# Substitutions in a nanobody against TATA-box-binding protein 2

The target is TATA-box-binding protein 2: MAEAAALEGSEPVDLTKHPSGIIPTLQNIVSTVNLDCKLDLKAIALQARNAEYNPKRFAAVIMRIREPKTTALIFASGKMVCTGAKSEQQSKLAARKYARIIQKLGFPAKFKDFKIQNIVASCDVKFPIRLEGLAYSHGAFSSYEPELFPGLIYRMRQPKIVLLIFVSGKIVLTGAKVREETYSAFENIYPVLTEFRKVQQ

The starting binder, numbered sequentially rather than by an antibody scheme: EVQLVESGGGLVQPGGSLRLSCAASGFTFDTDAWSWVRQAPGKGLEWVATILELLGKIDYVDSVKGRFTISRDNAKKSLYLQMNSLRAEDTAVYYCAKHDLAERIFISRGQGTLVTVSS

The predicted pose of the binder on its target:
Amino acid sequence: MAEAAALEGSEPVDLTKHPSGIIPTLQNIVSTVNLDCKLDLKAIALQARNAEYNPKRFAAVIMRIREPKTTALIFASGKMVCTGAKSEQQSKLAARKYARIIQKLGFPAKFKDFKIQNIVASCDVKFPIRLEGLAYSHGAFSSYEPELFPGLIYRMRQPKIVLLIFVSGKIVLTGAKVREETYSAFENIYPVLTEFRKVQQ
Amino acid sequence: EVQLVESGGGLVQPGGSLRLSCAASGFTFDTDAWSWVRQAPGKGLEWVATILELLGKIDYVDSVKGRFTISRDNAKKSLYLQMNSLRAEDTAVYYCAKHDLAERIFISRGQGTLVTVSS
């Protein structure tokens, strides 16, 4: 419980929701929406100021806005991917702004089937971890090939979340569609990380 | 889907420098992890360096620390490896690799670029 108060200068962590005392920080939200109309990507790229389009390299217009600071990938089919937001609400707000830009360019864009597709988060447990031991003990979930990549890749099944676990104690969590999955996955792995804490000098 | 093309290899004398580049086709995410991996003649693969900007994390294998610098240019969808003070043991085919954090360890690896360090 002493580790539960590790966050300097922050509000106290609700230990009923986050027993570890650590809340993973949301770093990137990927969402999709269907504008439900065909789009002329060359026309969009010519008319929009914050757009780039190189069909030889990528089949989408790449557009950016500053608030929320995000990037949209806009496809001729009317499908759109929004990336870069740090919350679900900001992702939806940004996606609506991109849809408005497309509407102002003269396309009959709708806002259909908005969905959060992925939440990427990170945190730091602030102790080093014996990755070899963790991988051996949890071999069914773990891929650890330090000759190819320095982190252990942990594929948790419930919730279905992929974790990158580094010797330093820095953790990445990805694959969630709601933030509660991210929080649950971290709480599930935390006892394992503690069990394999590296205690050497 | 995403294709990676390495370049910048060549023949260089010990103590020399080279800059390797890796260009990605398509869109790349700021949350992806990028690595350089090398294979010396007759040997297995060896991880060289990783950059994961999400964590502010840049790591190197001990044998190249202080000599090699990994970097990215997100606007150019490119990964770089600046190699200084090259030694004979750095002779290898160098590959860039990208990790898709959501689904798999490696999305792609290019054909590689040969670096030969010889007098």

All structures and effects on binding here are a model's predictions, presumably reasonable but not measured.

1. The first variant changes binder Leu101 to Gly and Phe106 to Leu, both in CDR3. Honestly, the prediction looks like a large step backward. Leu101 originally rests against target Leu164 and Thr174, and Phe106 against target Leu148. The variant cannot be placed reliably on the target, perhaps because both substitutions remove hydrophobic surface.

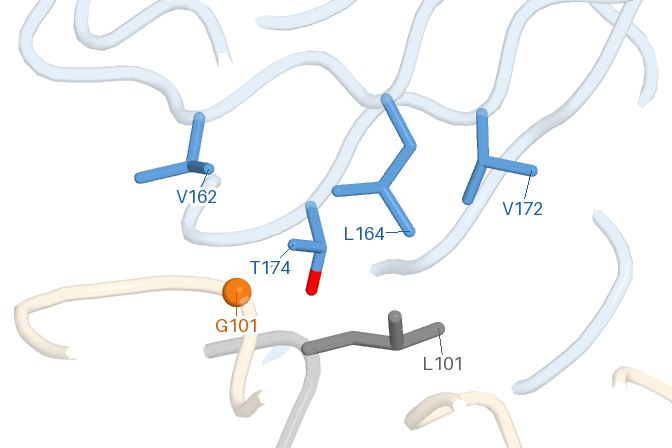
Binder Leu101 to Gly near target Leu164 and Thr174, with the old side chain gray, the new one orange and target residues blue. Dashes in these pictures mark polar contacts in a single prediction; the description keeps to bonds found in a majority of the models.

2. Changing binder His99 to Ile and Leu101 to Ile appears detrimental to predicted binding. In the starting design, these CDR3 residues meet target Phe149, Leu164 and Thr174. No dependable arrangement emerges afterward, so a poor fit of the β-branched isoleucines is only a guess.

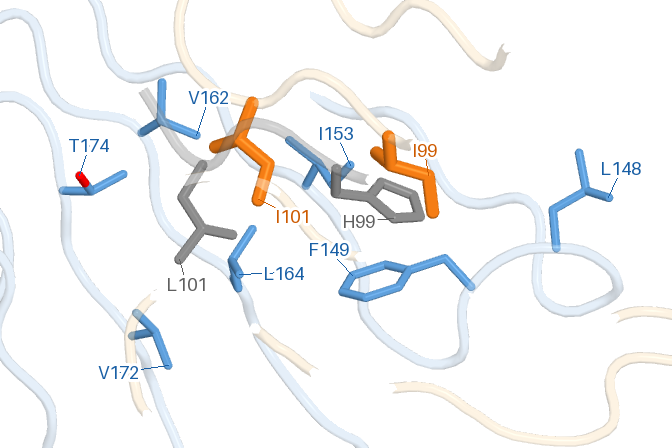
Binder His99 to Ile and Leu101 to Ile, with target Phe149, Leu164 and Thr174.

3. Computed for binder Thr31 to Asp and Glu103 to Leu: tighter binding to the target. In CDR1, Thr31 touches target Asn28 and Val120, whereas Asp31 gives up the valine and adds a hydrogen bond to the asparagine, whose amide suits a carboxylate. In CDR3, position 103 trades a glancing contact with target Arg155 for one with target Asn118. The hydrogen bond may explain the gain, but neither substitution is tested alone. Both enter the running best.

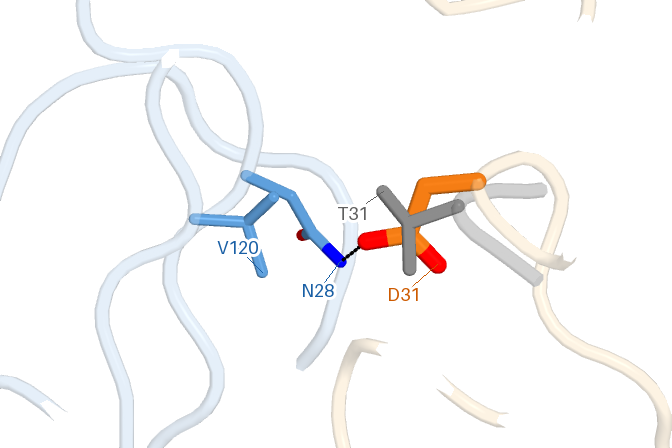
Binder Thr31 to Asp, with target Asn28 and Val120.

4. The prediction for binder Leu54 to Asp and Leu55 to Val reads: strongly affinity-reducing. In CDR2, Leu54 lies against target Gln27 and Val172, while Leu55 contacts target Phe166, Lys170 and Val172 and makes a backbone hydrogen bond to that lysine. The variant finds no convincing placement. Adding charge and shortening a side chain plausibly suit this largely nonpolar patch poorly.

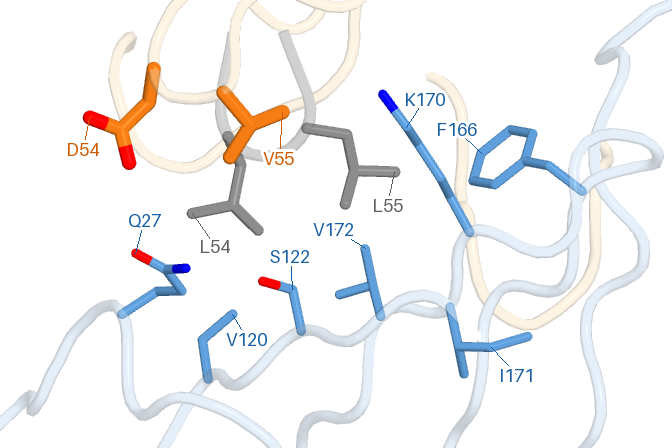
Binder Leu54 to Asp and Leu55 to Val, laid onto the earlier design's pose, with target Gln27, Phe166, Lys170 and Val172.

5. Changing binder Phe27 to Leu and Lys57 to Phe is expected to make binding much looser than in the running best. Phe27 in CDR1 nestles among target Phe58, Thr71 and Leu73, and Lys57 in CDR2 leans on target Phe166. The new complex is too uncertain to read, though losing the aromatic pairing with target Phe58 could contribute.

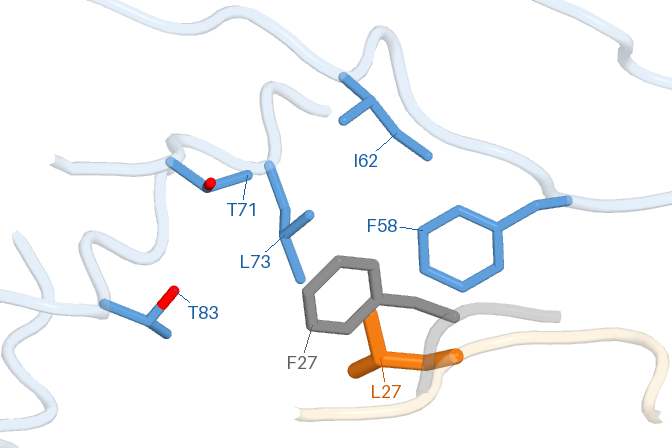
Binder Phe27 to Leu, with target Phe58, Thr71 and Leu73.

6. Once Lys57 to Trp and Ala102 to Leu are introduced, the binder is predicted to bind more weakly. Trp57 keeps target Phe166 and adds target Ser122, Lys170, Ile171 and Val172. Leu102 touches target Asn118 but lacks the backbone hydrogen bond that Ala102 makes to it. Elsewhere, binder Leu55 shifts from target Phe166 toward Gln27 and Ser122, and binder Phe27 and Asp31 lose some packing. The added bulk seems to buy local contacts at the expense of existing ones.

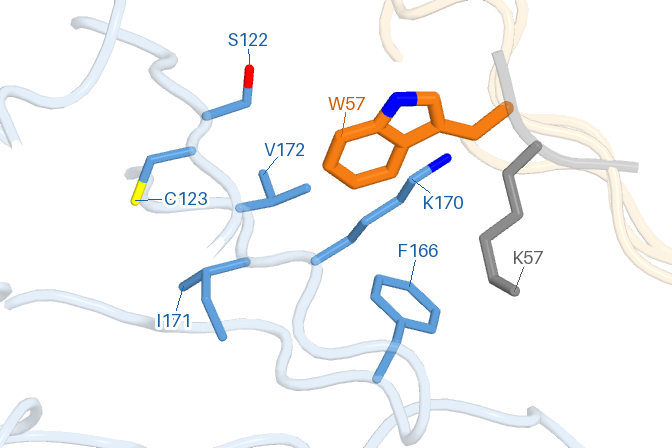
Binder Lys57 to Trp, with target Ser122, Phe166, Lys170, Ile171 and Val172.

7. With Phe27 to Ile and Leu54 to Thr, the modelled binder frankly looks like a major step backward. Ile27 retains target Phe58 but loses Thr71 and Leu73, and Thr54 retains target Gln27 but loses Val172. Both replacements are β-branched and probably lack the reach of the originals.

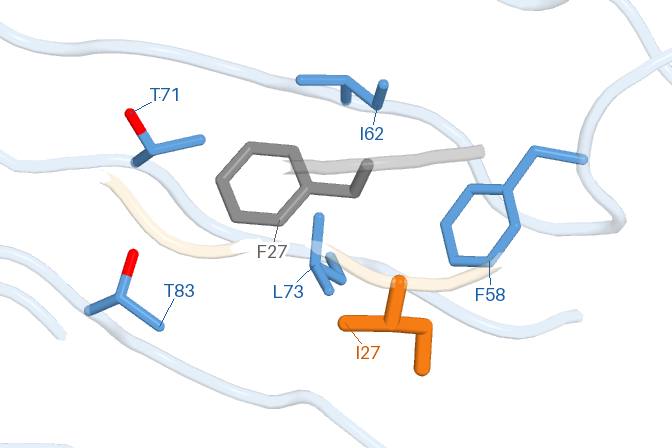
Binder Phe27 to Ile, with target Phe58, Thr71 and Leu73.

8. Changing binder Gly26 to Ala and Ser35 to Leu, both in CDR1, appears harmful to computed binding. Position 26 loses its faint contact with target Arg57 and Phe58, while Leu35 presses on target Phe149, which the serine only grazes. Binder Leu54 and Leu101 gain contacts, but binder Val37 and Thr50 part from target Leu148 and Pro150, respectively. The larger side chain may unsettle this target loop.

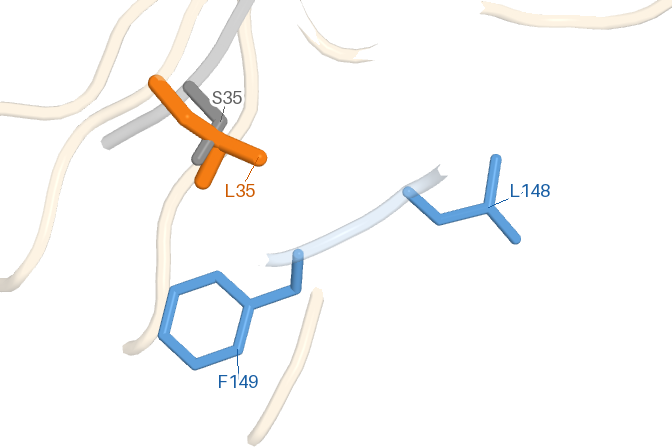
Binder Ser35 to Leu, with target Leu148 and Phe149.

9. Computed for binder Ala33 to Tyr and Ile105 to Tyr: much weaker binding. In the running best, Ala33 in CDR1 sits against target Phe149, and Ile105 in CDR3 against target Val162. There may be too little room for one or both rings, but the variant yields no trustworthy structure to confirm this.

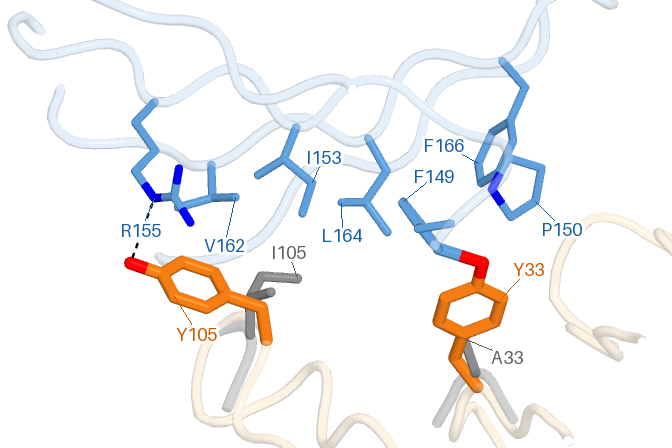
Binder Ala33 to Tyr and Ile105 to Tyr, with target Phe149 and Val162.

10. The predicted verdict on binder Lys57 to Glu and Ile105 to Gly: sharply affinity-reducing. The original side chains contact target Phe166 and Val162, respectively, and the variant has no well-defined position on the target. Glutamate reverses the charge and offers a shorter hydrocarbon stretch, while glycine removes a side chain and loosens the loop. Either could be responsible.

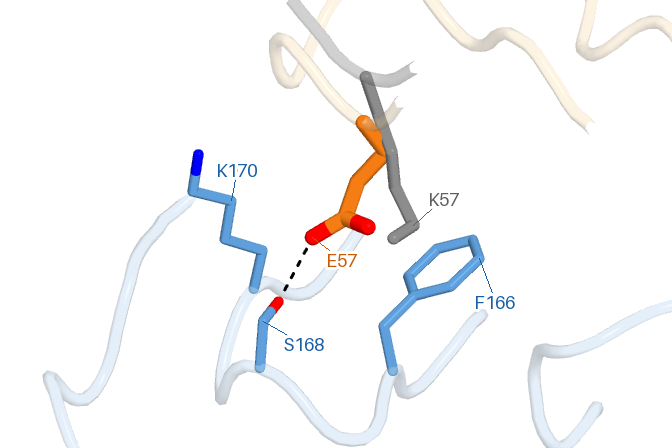
Binder Lys57 to Glu, with target Phe166, Ser168 and Lys170.

11. Changing binder Gly56 to Asn and Ile107 to Tyr is expected to make binding tighter than in the running best. Neither original residue consistently reaches the target. Now Asn56 in CDR2 brushes target Lys170, and Tyr107 in CDR3 lies against target Leu148, a good nonpolar partner for a ring. Binder Leu101, Arg104 and Phe106 also gain contacts with target Val120, Thr174 and Ile153, respectively, suggesting a better-seated CDR3. Both substitutions are carried forward, their separate contributions unknown.

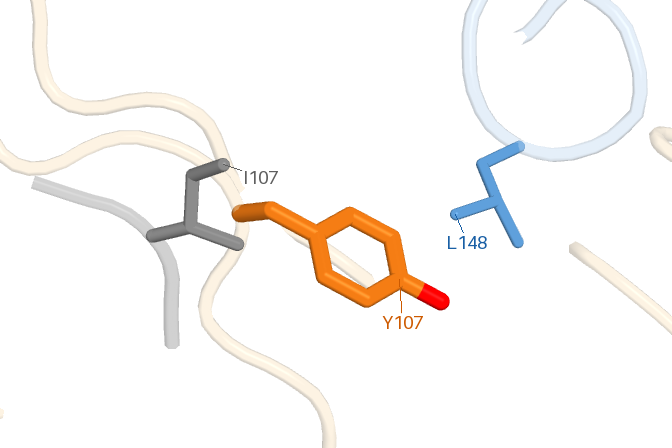
Binder Ile107 to Tyr, with target Leu148.

12. Once Leu52 to Arg and His99 to Leu are introduced, the binder's predicted hold becomes far weaker. Beforehand, Leu52 in CDR2 meets target Phe166, and His99 meets target Phe149. Afterward, no reliable complex is found. Burying a charge or losing a ring-to-ring contact might account for this.

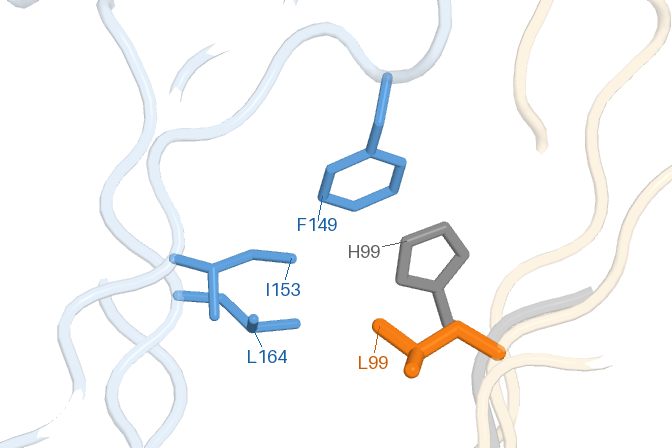
Binder His99 to Leu, with target Phe149, Ile153 and Leu164.

13. Changing binder Ala102 to Leu and Ile105 to Val appears detrimental to modelled binding. This time Leu102 preserves the backbone hydrogen bond to target Asn118 while packing against target Val30, Asn118 and Val120. Position 105 has no lasting contact before or after. Binder Leu54 gains target Val172, and binder Arg104 loses target Thr174. These contacts do not readily explain the decline.

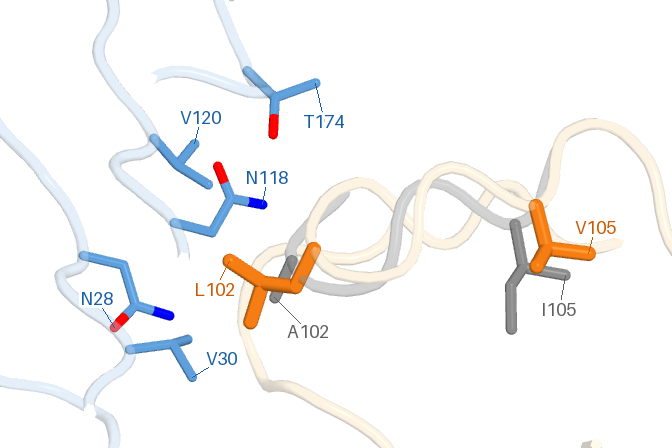
Binder Ala102 to Leu and Ile105 to Val, with target Val30, Asn118 and Val120.

14. Computed for binder Leu52 to Arg and Ile105 to Val: far weaker binding. Of the two original residues, only Leu52 steadily touches the target, at Phe166, and the variant's placement is unresolved. Both variants containing Arg52 fare very poorly, which casts suspicion on a charge here without isolating it.

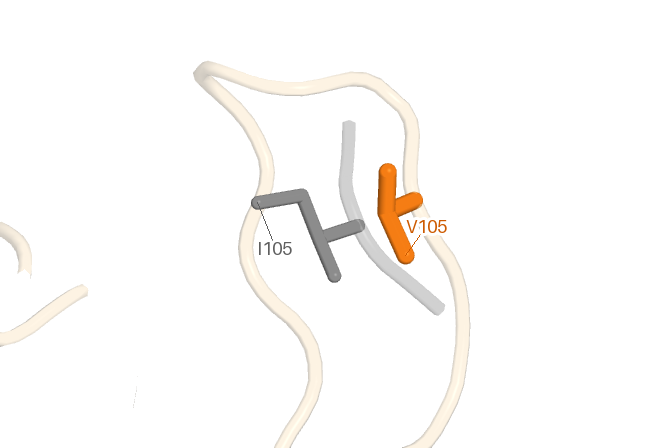
Binder Ile105 to Val, laid onto the earlier design's pose, with no target residue close enough to draw.

15. The prediction for binder Ala33 to Phe and Leu55 to Gly reads: strongly affinity-reducing. Phe33 keeps target Phe149 and adds target Leu164 and Phe166. Gly55, however, loses the leucine's contacts with target Phe166, Lys170 and Val172, including the backbone hydrogen bond. Binder Lys57 and Phe106 also leave target Phe166 and Leu164, respectively. The new ring may displace its neighbors, or simply fail to offset the missing leucine.

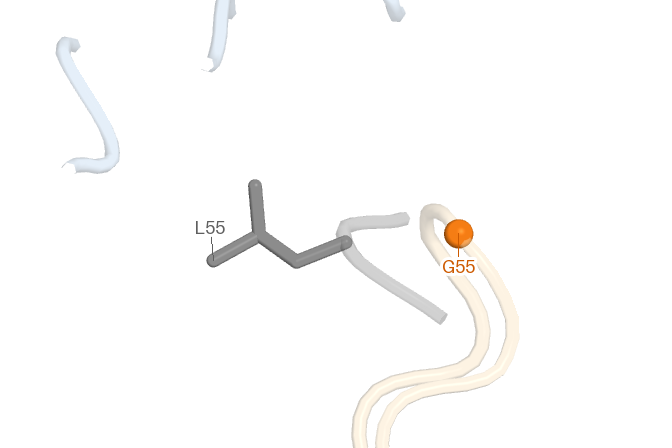
Binder Leu55 to Gly, with the old binder laid onto the new pose and no target residue close enough to draw.

The best design overall is variant 11, which carries Thr31 to Asp, Gly56 to Asn, Glu103 to Leu and Ile107 to Tyr. It is predicted to bind far better than the starting design, with a confidently modelled interface.

Its sequence is: EVQLVESGGGLVQPGGSLRLSCAASGFTFDDDAWSWVRQAPGKGLEWVATILELLNKIDYVDSVKGRFTISRDNAKKSLYLQMNSLRAEDTAVYYCAKHDLALRIFYSRGQGTLVTVSS

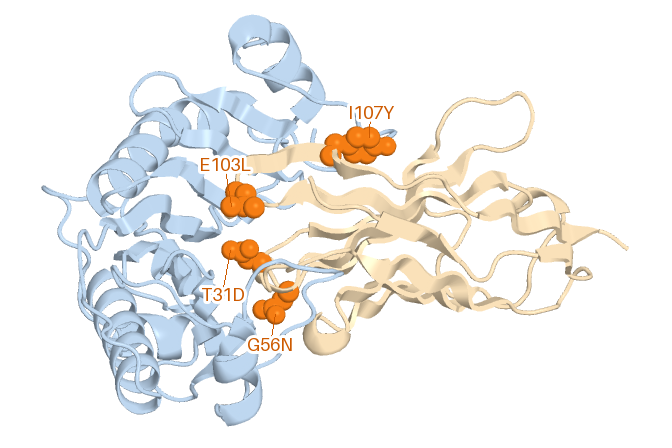
The whole final complex, with the target pale blue, the binder pale orange and side chains that differ from the start as orange spheres.

Against this target, the predictions favor broad hydrophobic coverage with a few well-placed polar contacts. They favor an aromatic residue at binder position 27 for the patch around target Phe58, and leucines at binder positions 52, 54, 55 and 101 for the strands bearing target Gln27, Leu164, Phe166 and Val172. The target loop from Glu147 to Pro150 is held by the binder's small Ala33, along with its Thr50, His99, Tyr107 and framework Val37, Leu45 and Trp47. Binder Lys57 lends a long side chain to target Phe166, and binder Phe106 covers target Ile153, Val162 and Leu164. Polar links include binder Asp31 to target Asn28, the backbone of binder Leu101 and Ala102 to target Asn118, and a salt bridge from binder Lys77 to target Glu52.

Because the substitutions come in pairs, advice on single positions remains an inference. The predictions disfavor shortening or charging the binder's established hydrophobic contacts, and adding bulk at its positions 33, 35, 57 or 102, even when new contacts appear. They favor keeping that core intact while offering target Asn28 a hydrogen-bond partner and recruiting idle binder positions, as with a ring at 107.